A phenylalanine on a strand sits amid this binding site, with a leucine, a proline and a methionine around it and a run of threonines leading into a nearby helix. The target is a putative Se/S carrier protein-like domain-containing protein from Dorea, and the binder is a 77-residue helical miniprotein. All structures and binding effects here are computed predictions, not bench measurements.

Target sequence: MTTHKEFYYILTFNTTTDAMCADKCAKENTNDIRAALMPLPQEFKSGCGFVLRFLDDNLEAILKFCKSSPFNGKLFKMHTKRINGHHLIDPVSLTSFDFSE

Starting binder: NEEEEEEEELDEEAKYAAIYKAIIPIFKGIVKVKKSKKLSKAKKRRLIKKGIKKLRSYQKKYPLKWLKKAMNDILNQ

Co-folded model of the target and the binder:
Amino acid sequence: MTTHKEFYYILTFNTTTDAMCADKCAKENTNDIRAALMPLPQEFKSGCGFVLRFLDDNLEAILKFCKSSPFNGKLFKMHTKRINGHHLIDPVSLTSFDFSE
Amino acid sequence: NEEEEEEEELDEEAKYAAIYKAIIPIFKGIVKVKKSKKLSKAKKRRLIKKGIKKLRSYQKKYPLKWLKKAMNDILNQ
Repeated sequence: MTTHKEFYYILTFNTTTDAMCADKCAKENTNDIRAALMPLPQEFKSGCGFVLRFLDDNLEAILKFCKSSPFNGKLFKMHTKRINGHHLIDPVSLTSFDFSE
Repeated sequence: NEEEEEEEELDEEAKYAAIYKAIIPIFKGIVKVKKSKKLSKAKKRRLIKKGIKKLRSYQKKYPLKWLKKAMNDILNQ
């Protein structure tokens, strides 16, 4: 079943080396993470030219991967629907103290 | 009903397929060479230059802004 309903998670990186190493780490992860490299979305002005897109929406597993990762990346929720020509993008805190709404 | 939207969607899917099959392994090879502890500095430079040359030929086929950005980044490391 596809996970392209309303949003997906991406991890951005400061360097291309970090993106390639993170992809390798995700592929070596045995279970709860499926991810693929994709081009940096045009809505992002900084960062390297690759991001890691998570194919599943299991946020708990994604957060565990990001927190255990040595890469200084940032996690975002990417909304697939466009509003006025651009996607809504929400930063996702790597801490557990986010206040919803 | 916008031709720009249709063109962008087709380009994105085609670019992703090309990245996975051809371009991403070239970047991974360059990273592996950079991180090698067995290769001399001269050998690393030669192999990295060879990988960059391959990527430039793909840039001619797919003039992609993100690819140029990724190439510039890896050259500065």

Each step makes swaps in the working design, the best binder so far, and is compared with it.

## Step 1: Val31→Met

This swap in helix 1 ranks worse. Both side chains lie against target Thr17 and Met20, so the longer, more flexible methionine finds no new partner. Compact valine probably fits the space better, and it stays.

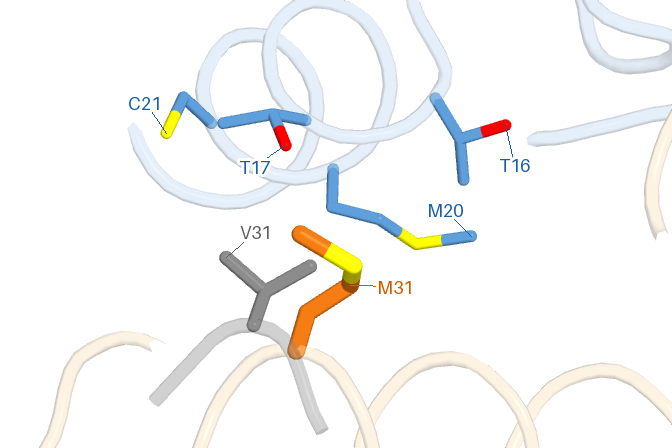
Val31→Met beside target Thr17 and Met20, with the old side chain gray, the new one orange and target residues blue. Dashes in these pictures mark polar contacts in a single prediction; the text follows the consensus of the predictions, so the two can differ.

## Step 2: Glu6→Ala

The swap is predicted to be harmless but brings no gain, so it is not kept. Neither residue makes steady contact with the target from this early part of helix 1.

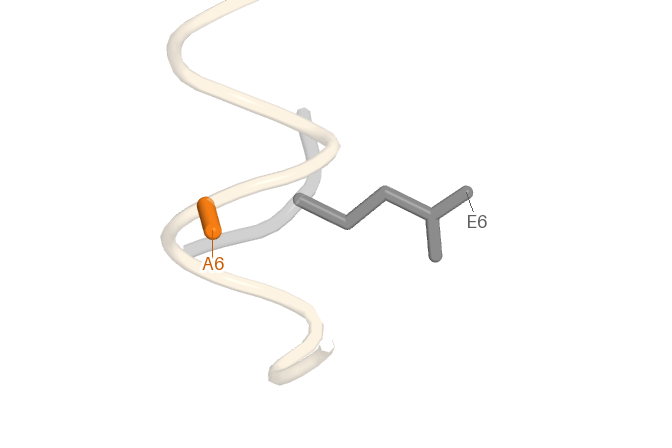
Glu6→Ala, with the old binder laid onto the new pose and no target residue close enough to draw.

## Step 3: Glu8→Leu + Lys28→Asn

The pair ranks about the same and is not adopted. Binder position 8 stays out of the interface. Lys28 rests on target Met20 and forms a salt bridge with Asp23, whereas asparagine only grazes Met20. Removing a positive charge near target Lys27 may offset that loss.

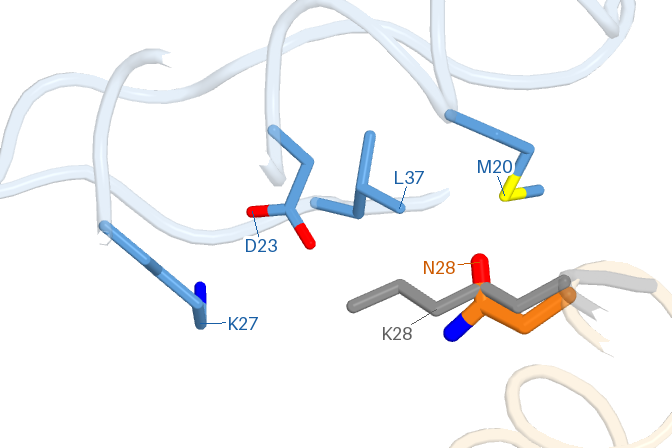
Lys28→Asn near target Met20, Asp23 and Lys27.

## Step 4: Ala70→Arg

The calculation strongly disfavors this swap. Ala70, in helix 3, sits against target Phe50 while its backbone hydrogen-bonds to target Thr16. With arginine, the binder cannot be placed reliably, suggesting that a long, charged side chain has no room here.

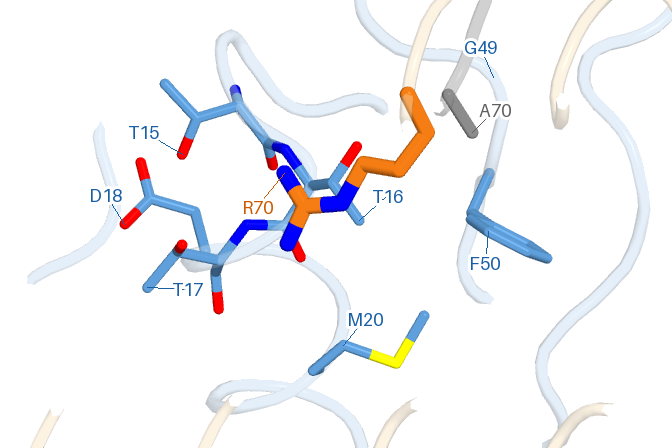
Ala70→Arg laid onto the earlier pose, near target Thr16 and Phe50.

## Step 5: Tyr20→Ser + Lys69→Arg

This pair comes out far ahead in the prediction and becomes the working design. Lys69 touches target Leu40 and hydrogen-bonds to the backbone of Lys45. Arginine keeps both contacts, lies along target Cys48 and Gly49, and adds a bond to the Gly47 backbone. Its flat guanidinium group can donate several hydrogen bonds, which plausibly suits this loop.

Neither residue at binder position 20 holds a steady contact, but binder Glu2 and Glu5 now reach target Gly85, and Glu9 reaches Arg82. This step alone cannot divide the credit between the swaps.

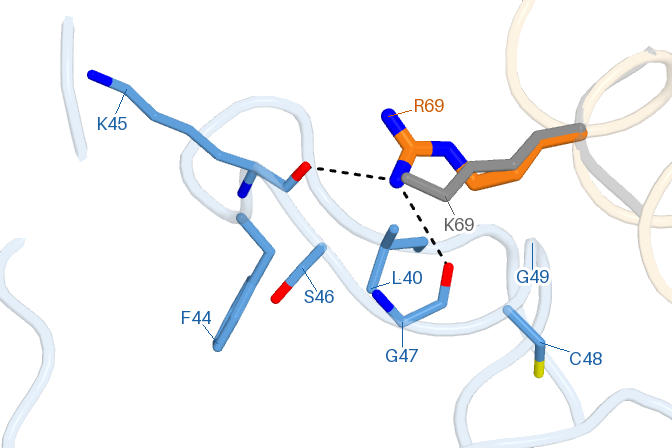
Lys69→Arg beside target Leu40 and the loop from Lys45 to Gly49.

## Step 6: Phe27→Ile + Arg69→Gly

Together these rank far worse, leaving no trustworthy pose. The binder gives up both the ring that covers target Thr16, Met20 and Phe50 and the arginine that holds the loop. Glycine may also loosen helix 3, but either swap could be responsible.

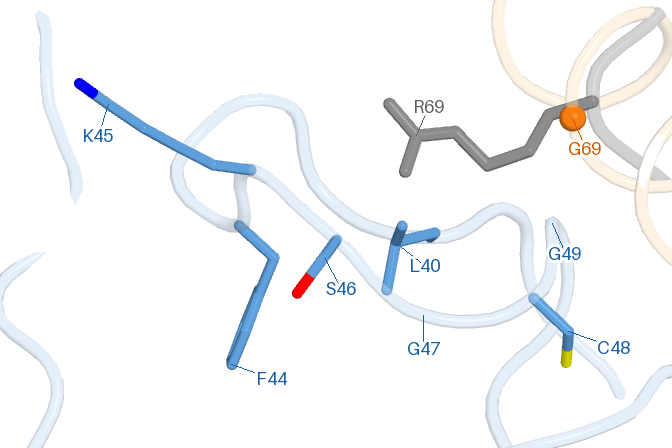
Arg69→Gly near target Leu40, Lys45 and Cys48.

## Step 7: Glu6→Leu + Ile24→Val

The modelled interaction gets much weaker. Glu6 by now touches target Arg82, and leucine does not. Valine still reaches target Leu37, as isoleucine does, but binder Glu2, Glu5 and Glu9 lose their contacts with target Gly85 and Arg82. Removing an acid beside that arginine may matter, though the shorter valine could contribute too.

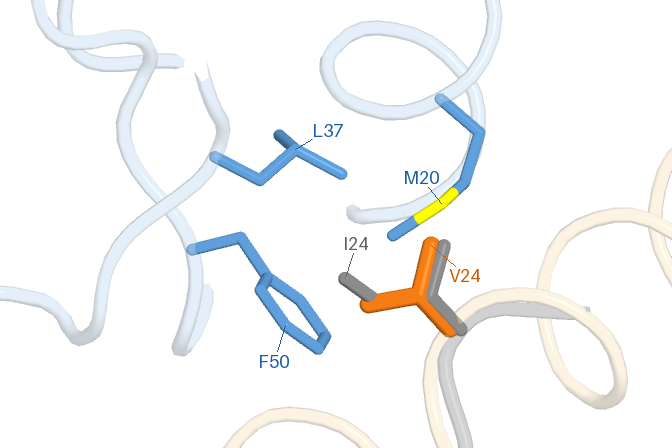
Ile24→Val among target Met20, Leu37 and Phe50.

## Step 8: Asp73→Asn

This helix 3 swap is predicted to be helpful and is carried forward. Aspartate touches target Thr15 and hydrogen-bonds to both the backbone and side chain of Thr16. Asparagine preserves all that, adding a bond to the target's Asn14 backbone and contact with Cys48. The likely reason is that an amide can donate hydrogen bonds as well as accept them.

Nearby, binder Gln77 gains a bond to the target's Thr16 backbone, while Arg69 loses its bond to Gly47.

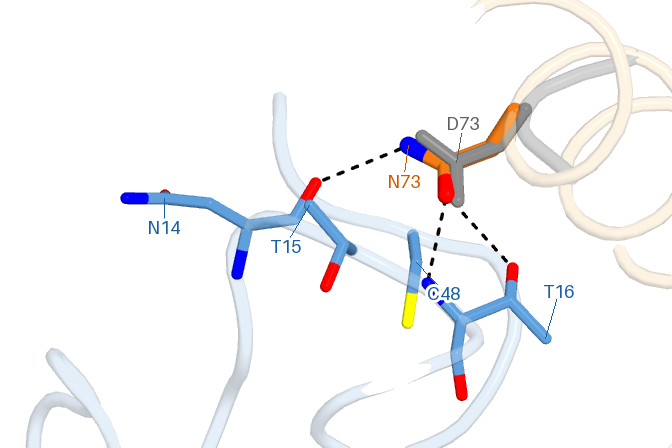
Asp73→Asn with target Asn14, Thr15, Thr16 and Cys48.

## Step 9: Ser20→Tyr + Gln77→Glu

The pair falls far behind in the prediction. Unlike serine, tyrosine contacts target Leu37, Met38, Pro39 and Phe50 and bonds to the Met38 backbone. At the binder's end, glutamate keeps glutamine's hydrogen bonds to target Thr16 and Thr17. However, binder Glu9 loses its links to target Arg82 and His87, and Glu5 leaves Gly85, so the new packing may come at a cost elsewhere.

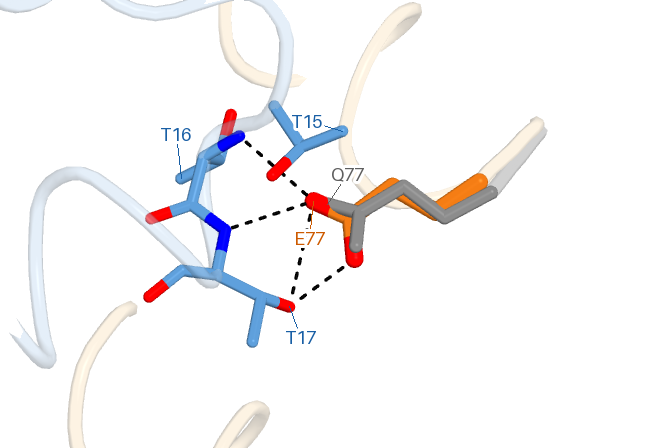
Gln77→Glu beside target Thr15, Thr16 and Thr17.

## Step 10: Glu2→Lys

The charge reversal is neutral in the calculation, so Glu2 stays. Glutamate only brushes target Arg82, Asn84 and Gly85. Lysine settles against Asn84, perhaps balancing the packing lost between binder Glu5 and Glu9 and target Gly85 and His87.

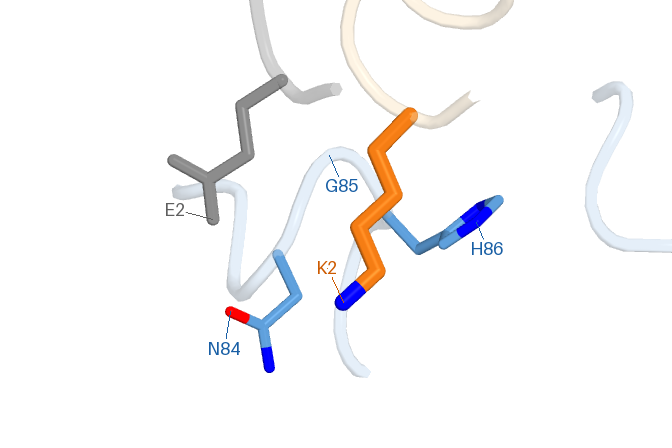
Glu2→Lys near target Asn84, Gly85 and His86, with the old binder laid onto the new pose.

## Step 11: Ser20→Tyr

On its own, this swap ranks far worse. Tyrosine again spreads over target Leu37 to Pro39 and Phe50 and makes backbone hydrogen bonds, while binder Glu5 and Glu9 lose hold of target Gly85 and His87. The bulky ring may shift how helix 1 sits. It is enough to account for step 9, leaving the effect of Gln77→Glu unresolved.

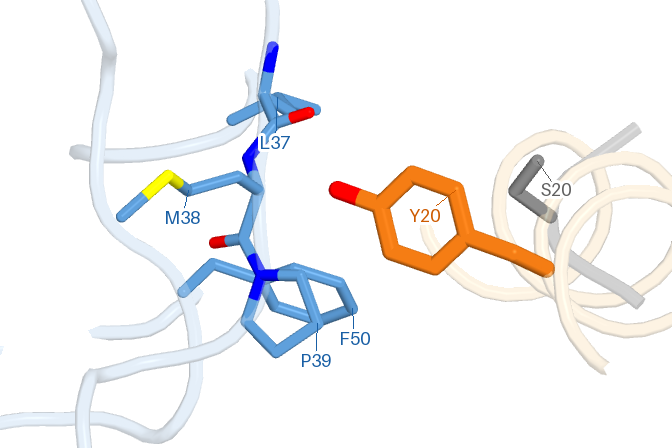
Ser20→Tyr against target Leu37, Met38, Pro39 and Phe50.

## Step 12: Ile24→Leu

The modelled interaction gets weaker. Leucine keeps the contact with target Leu37 and adds Phe50, but binder Lys28, Glu5 and Glu9 lose packing against target Asp23, Gly85 and His87, respectively. Isoleucine's particular shape may seat the helix better.

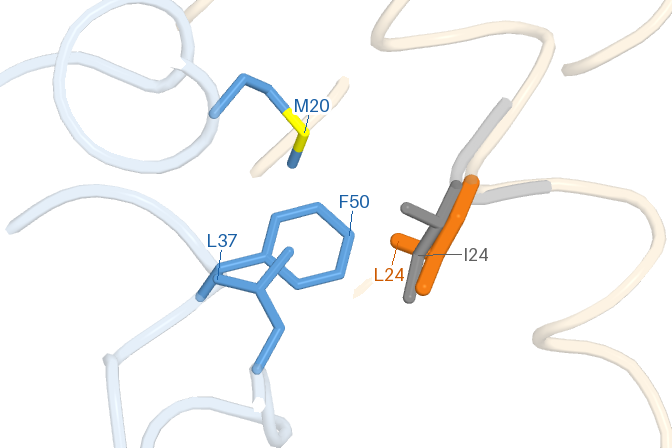
Ile24→Leu near target Met20, Leu37 and Phe50.

## Step 13: Phe27→Leu

Leucine here is predicted to be very harmful. It meets the same target residues as phenylalanine (Thr16, Met20 and Phe50), but presumably fills the space less fully and cannot offer aromatic packing. The binder's contacts with target Gly85 and His87 also disappear.

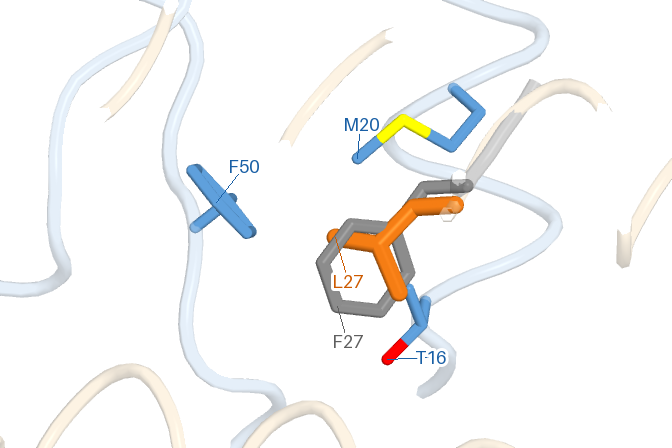
Phe27→Leu among target Thr16, Met20 and Phe50.

## Step 14: Lys35→Leu + Ile74→Phe

The calculation disfavors this pair. Lys35 only skims target Thr17 and Cys21, whereas leucine rests on Thr17. In helix 3, phenylalanine touches target Thr16, as isoleucine does. Contacts with target Gly85 and His87 are lost, and binder Lys28 nears the like-charged target Lys27, which may outweigh the added hydrophobic surface.

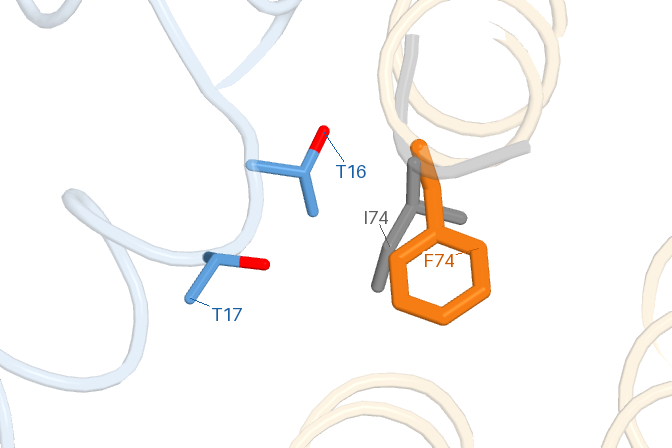
Ile74→Phe beside target Thr16 and Thr17.

## Step 15: Ala14→Gly + Ile74→Leu

This combination comes out behind in the prediction. Binder position 14 has no steady partner either way, and leucine keeps the contact with target Thr16. Binder Glu9 loses its bonds to target Arg82 and His87. Glycine could make helix 1 less stable, or position 74 may prefer isoleucine; the contacts don't settle which.

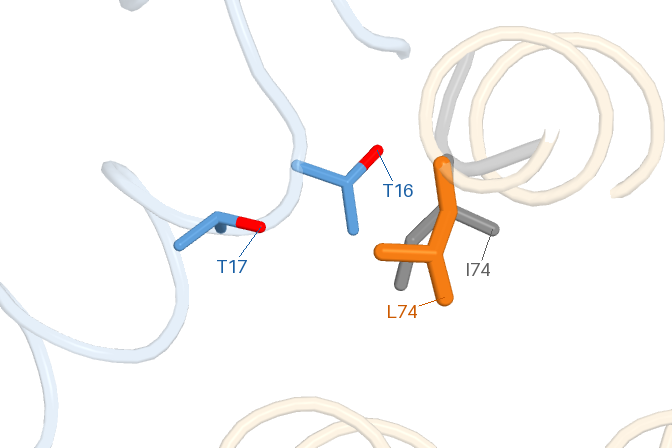
Ile74→Leu next to target Thr16 and Thr17.

## Step 16: Asn73→Thr

Threonine ranks far worse. It retains only the contact with target Cys48, losing Thr15 and the hydrogen bonds to Asn14 and Thr16. Both aspartate and asparagine bond to Thr16 from here, so threonine's hydroxyl probably lacks the reach or geometry.

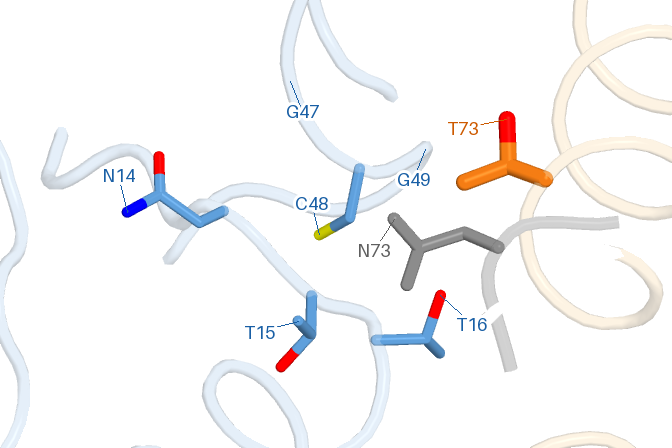
Asn73→Thr near target Asn14, Thr15, Thr16 and Cys48.

## Step 17: Trp66→Val + Ile74→Asp

These helix 3 swaps are strongly disfavored by the calculation, which finds no convincing placement for the binder. Trp66 covers target Pro39 and Phe50, a span valine is unlikely to match. Aspartate puts a charge where Ile74 meets target Thr16. Either change could undo the fit.

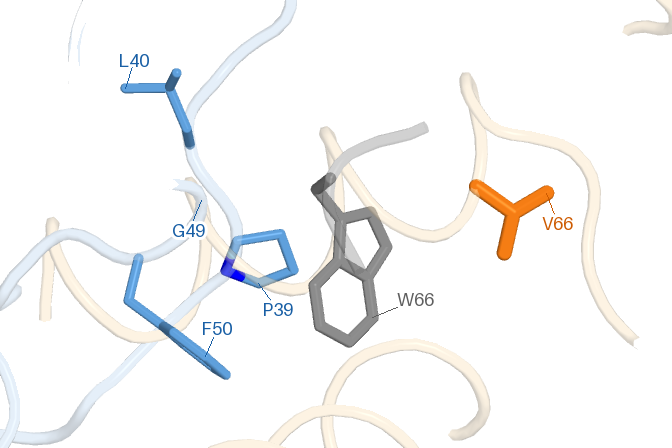
Trp66→Val laid onto the earlier pose, near target Pro39 and Phe50.

## Step 18: Glu5→Pro + Tyr16→Arg

The modelled interaction weakens sharply. Glu5 touches target Gly85 and bonds through its backbone to Arg82, while proline makes no lasting contact. Binder Tyr16 lies along target Leu37, Met38 and Pro39 and bonds to the Leu37 backbone, whereas arginine merely grazes Pro39 and Gln42. Both positions lose their grip, so neither can be singled out.

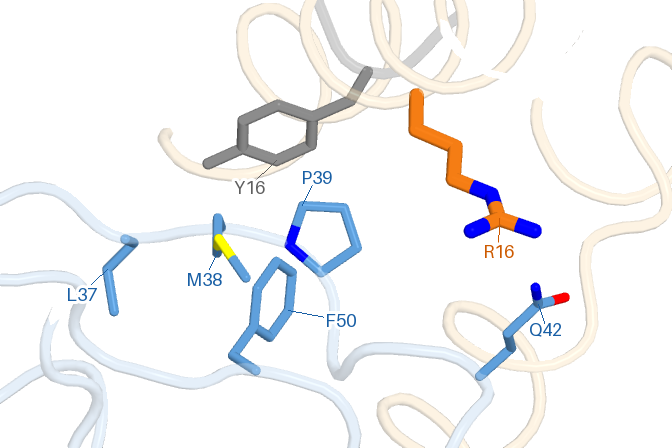
Tyr16→Arg beside target Leu37, Met38, Pro39 and Gln42.

## What this target wants

The best design overall is the one from step 8, carrying Tyr20→Ser + Lys69→Arg + Asp73→Asn. It ranks far better than the start, and its interface is predicted with confidence.

Final binder: NEEEEEEEELDEEAKYAAISKAIIPIFKGIVKVKKSKKLSKAKKRRLIKKGIKKLRSYQKKYPLKWLKRAMNNILNQ

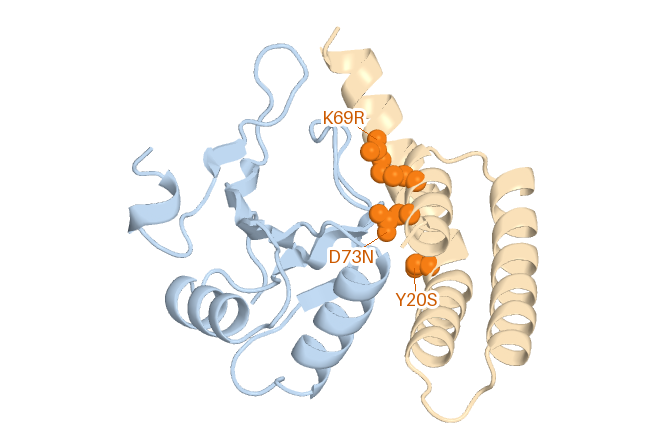
The final complex, with the target pale blue, the binder pale orange and the changed side chains as orange spheres.

The predictions favor a closely fitted hydrophobic center over target Met20, Leu37, Pro39 and Phe50. On the binder, that means an aromatic ring at 27, isoleucine at 24, valine at 31 and a small residue at 70. Binder Tyr16, Trp66 and Ile74 also look worth keeping, though each is changed only alongside another swap.

Around that center, they favor side chains that hydrogen-bond to the target's backbone: asparagine at binder position 73 and probably arginine at 69. Glutamates early in helix 1 meet the target loop from Arg82 to His87, but some of those contacts also vanish in a neutral variant, so they are an uncertain guide.

The calculations argue against bulk at binder positions 20 and 70, a shorter side chain at 73 and loss of the ring at 27. Extra contacts alone do not ensure a better prediction: tyrosine at 20 touches much more of the target than serine, yet ranks far behind it.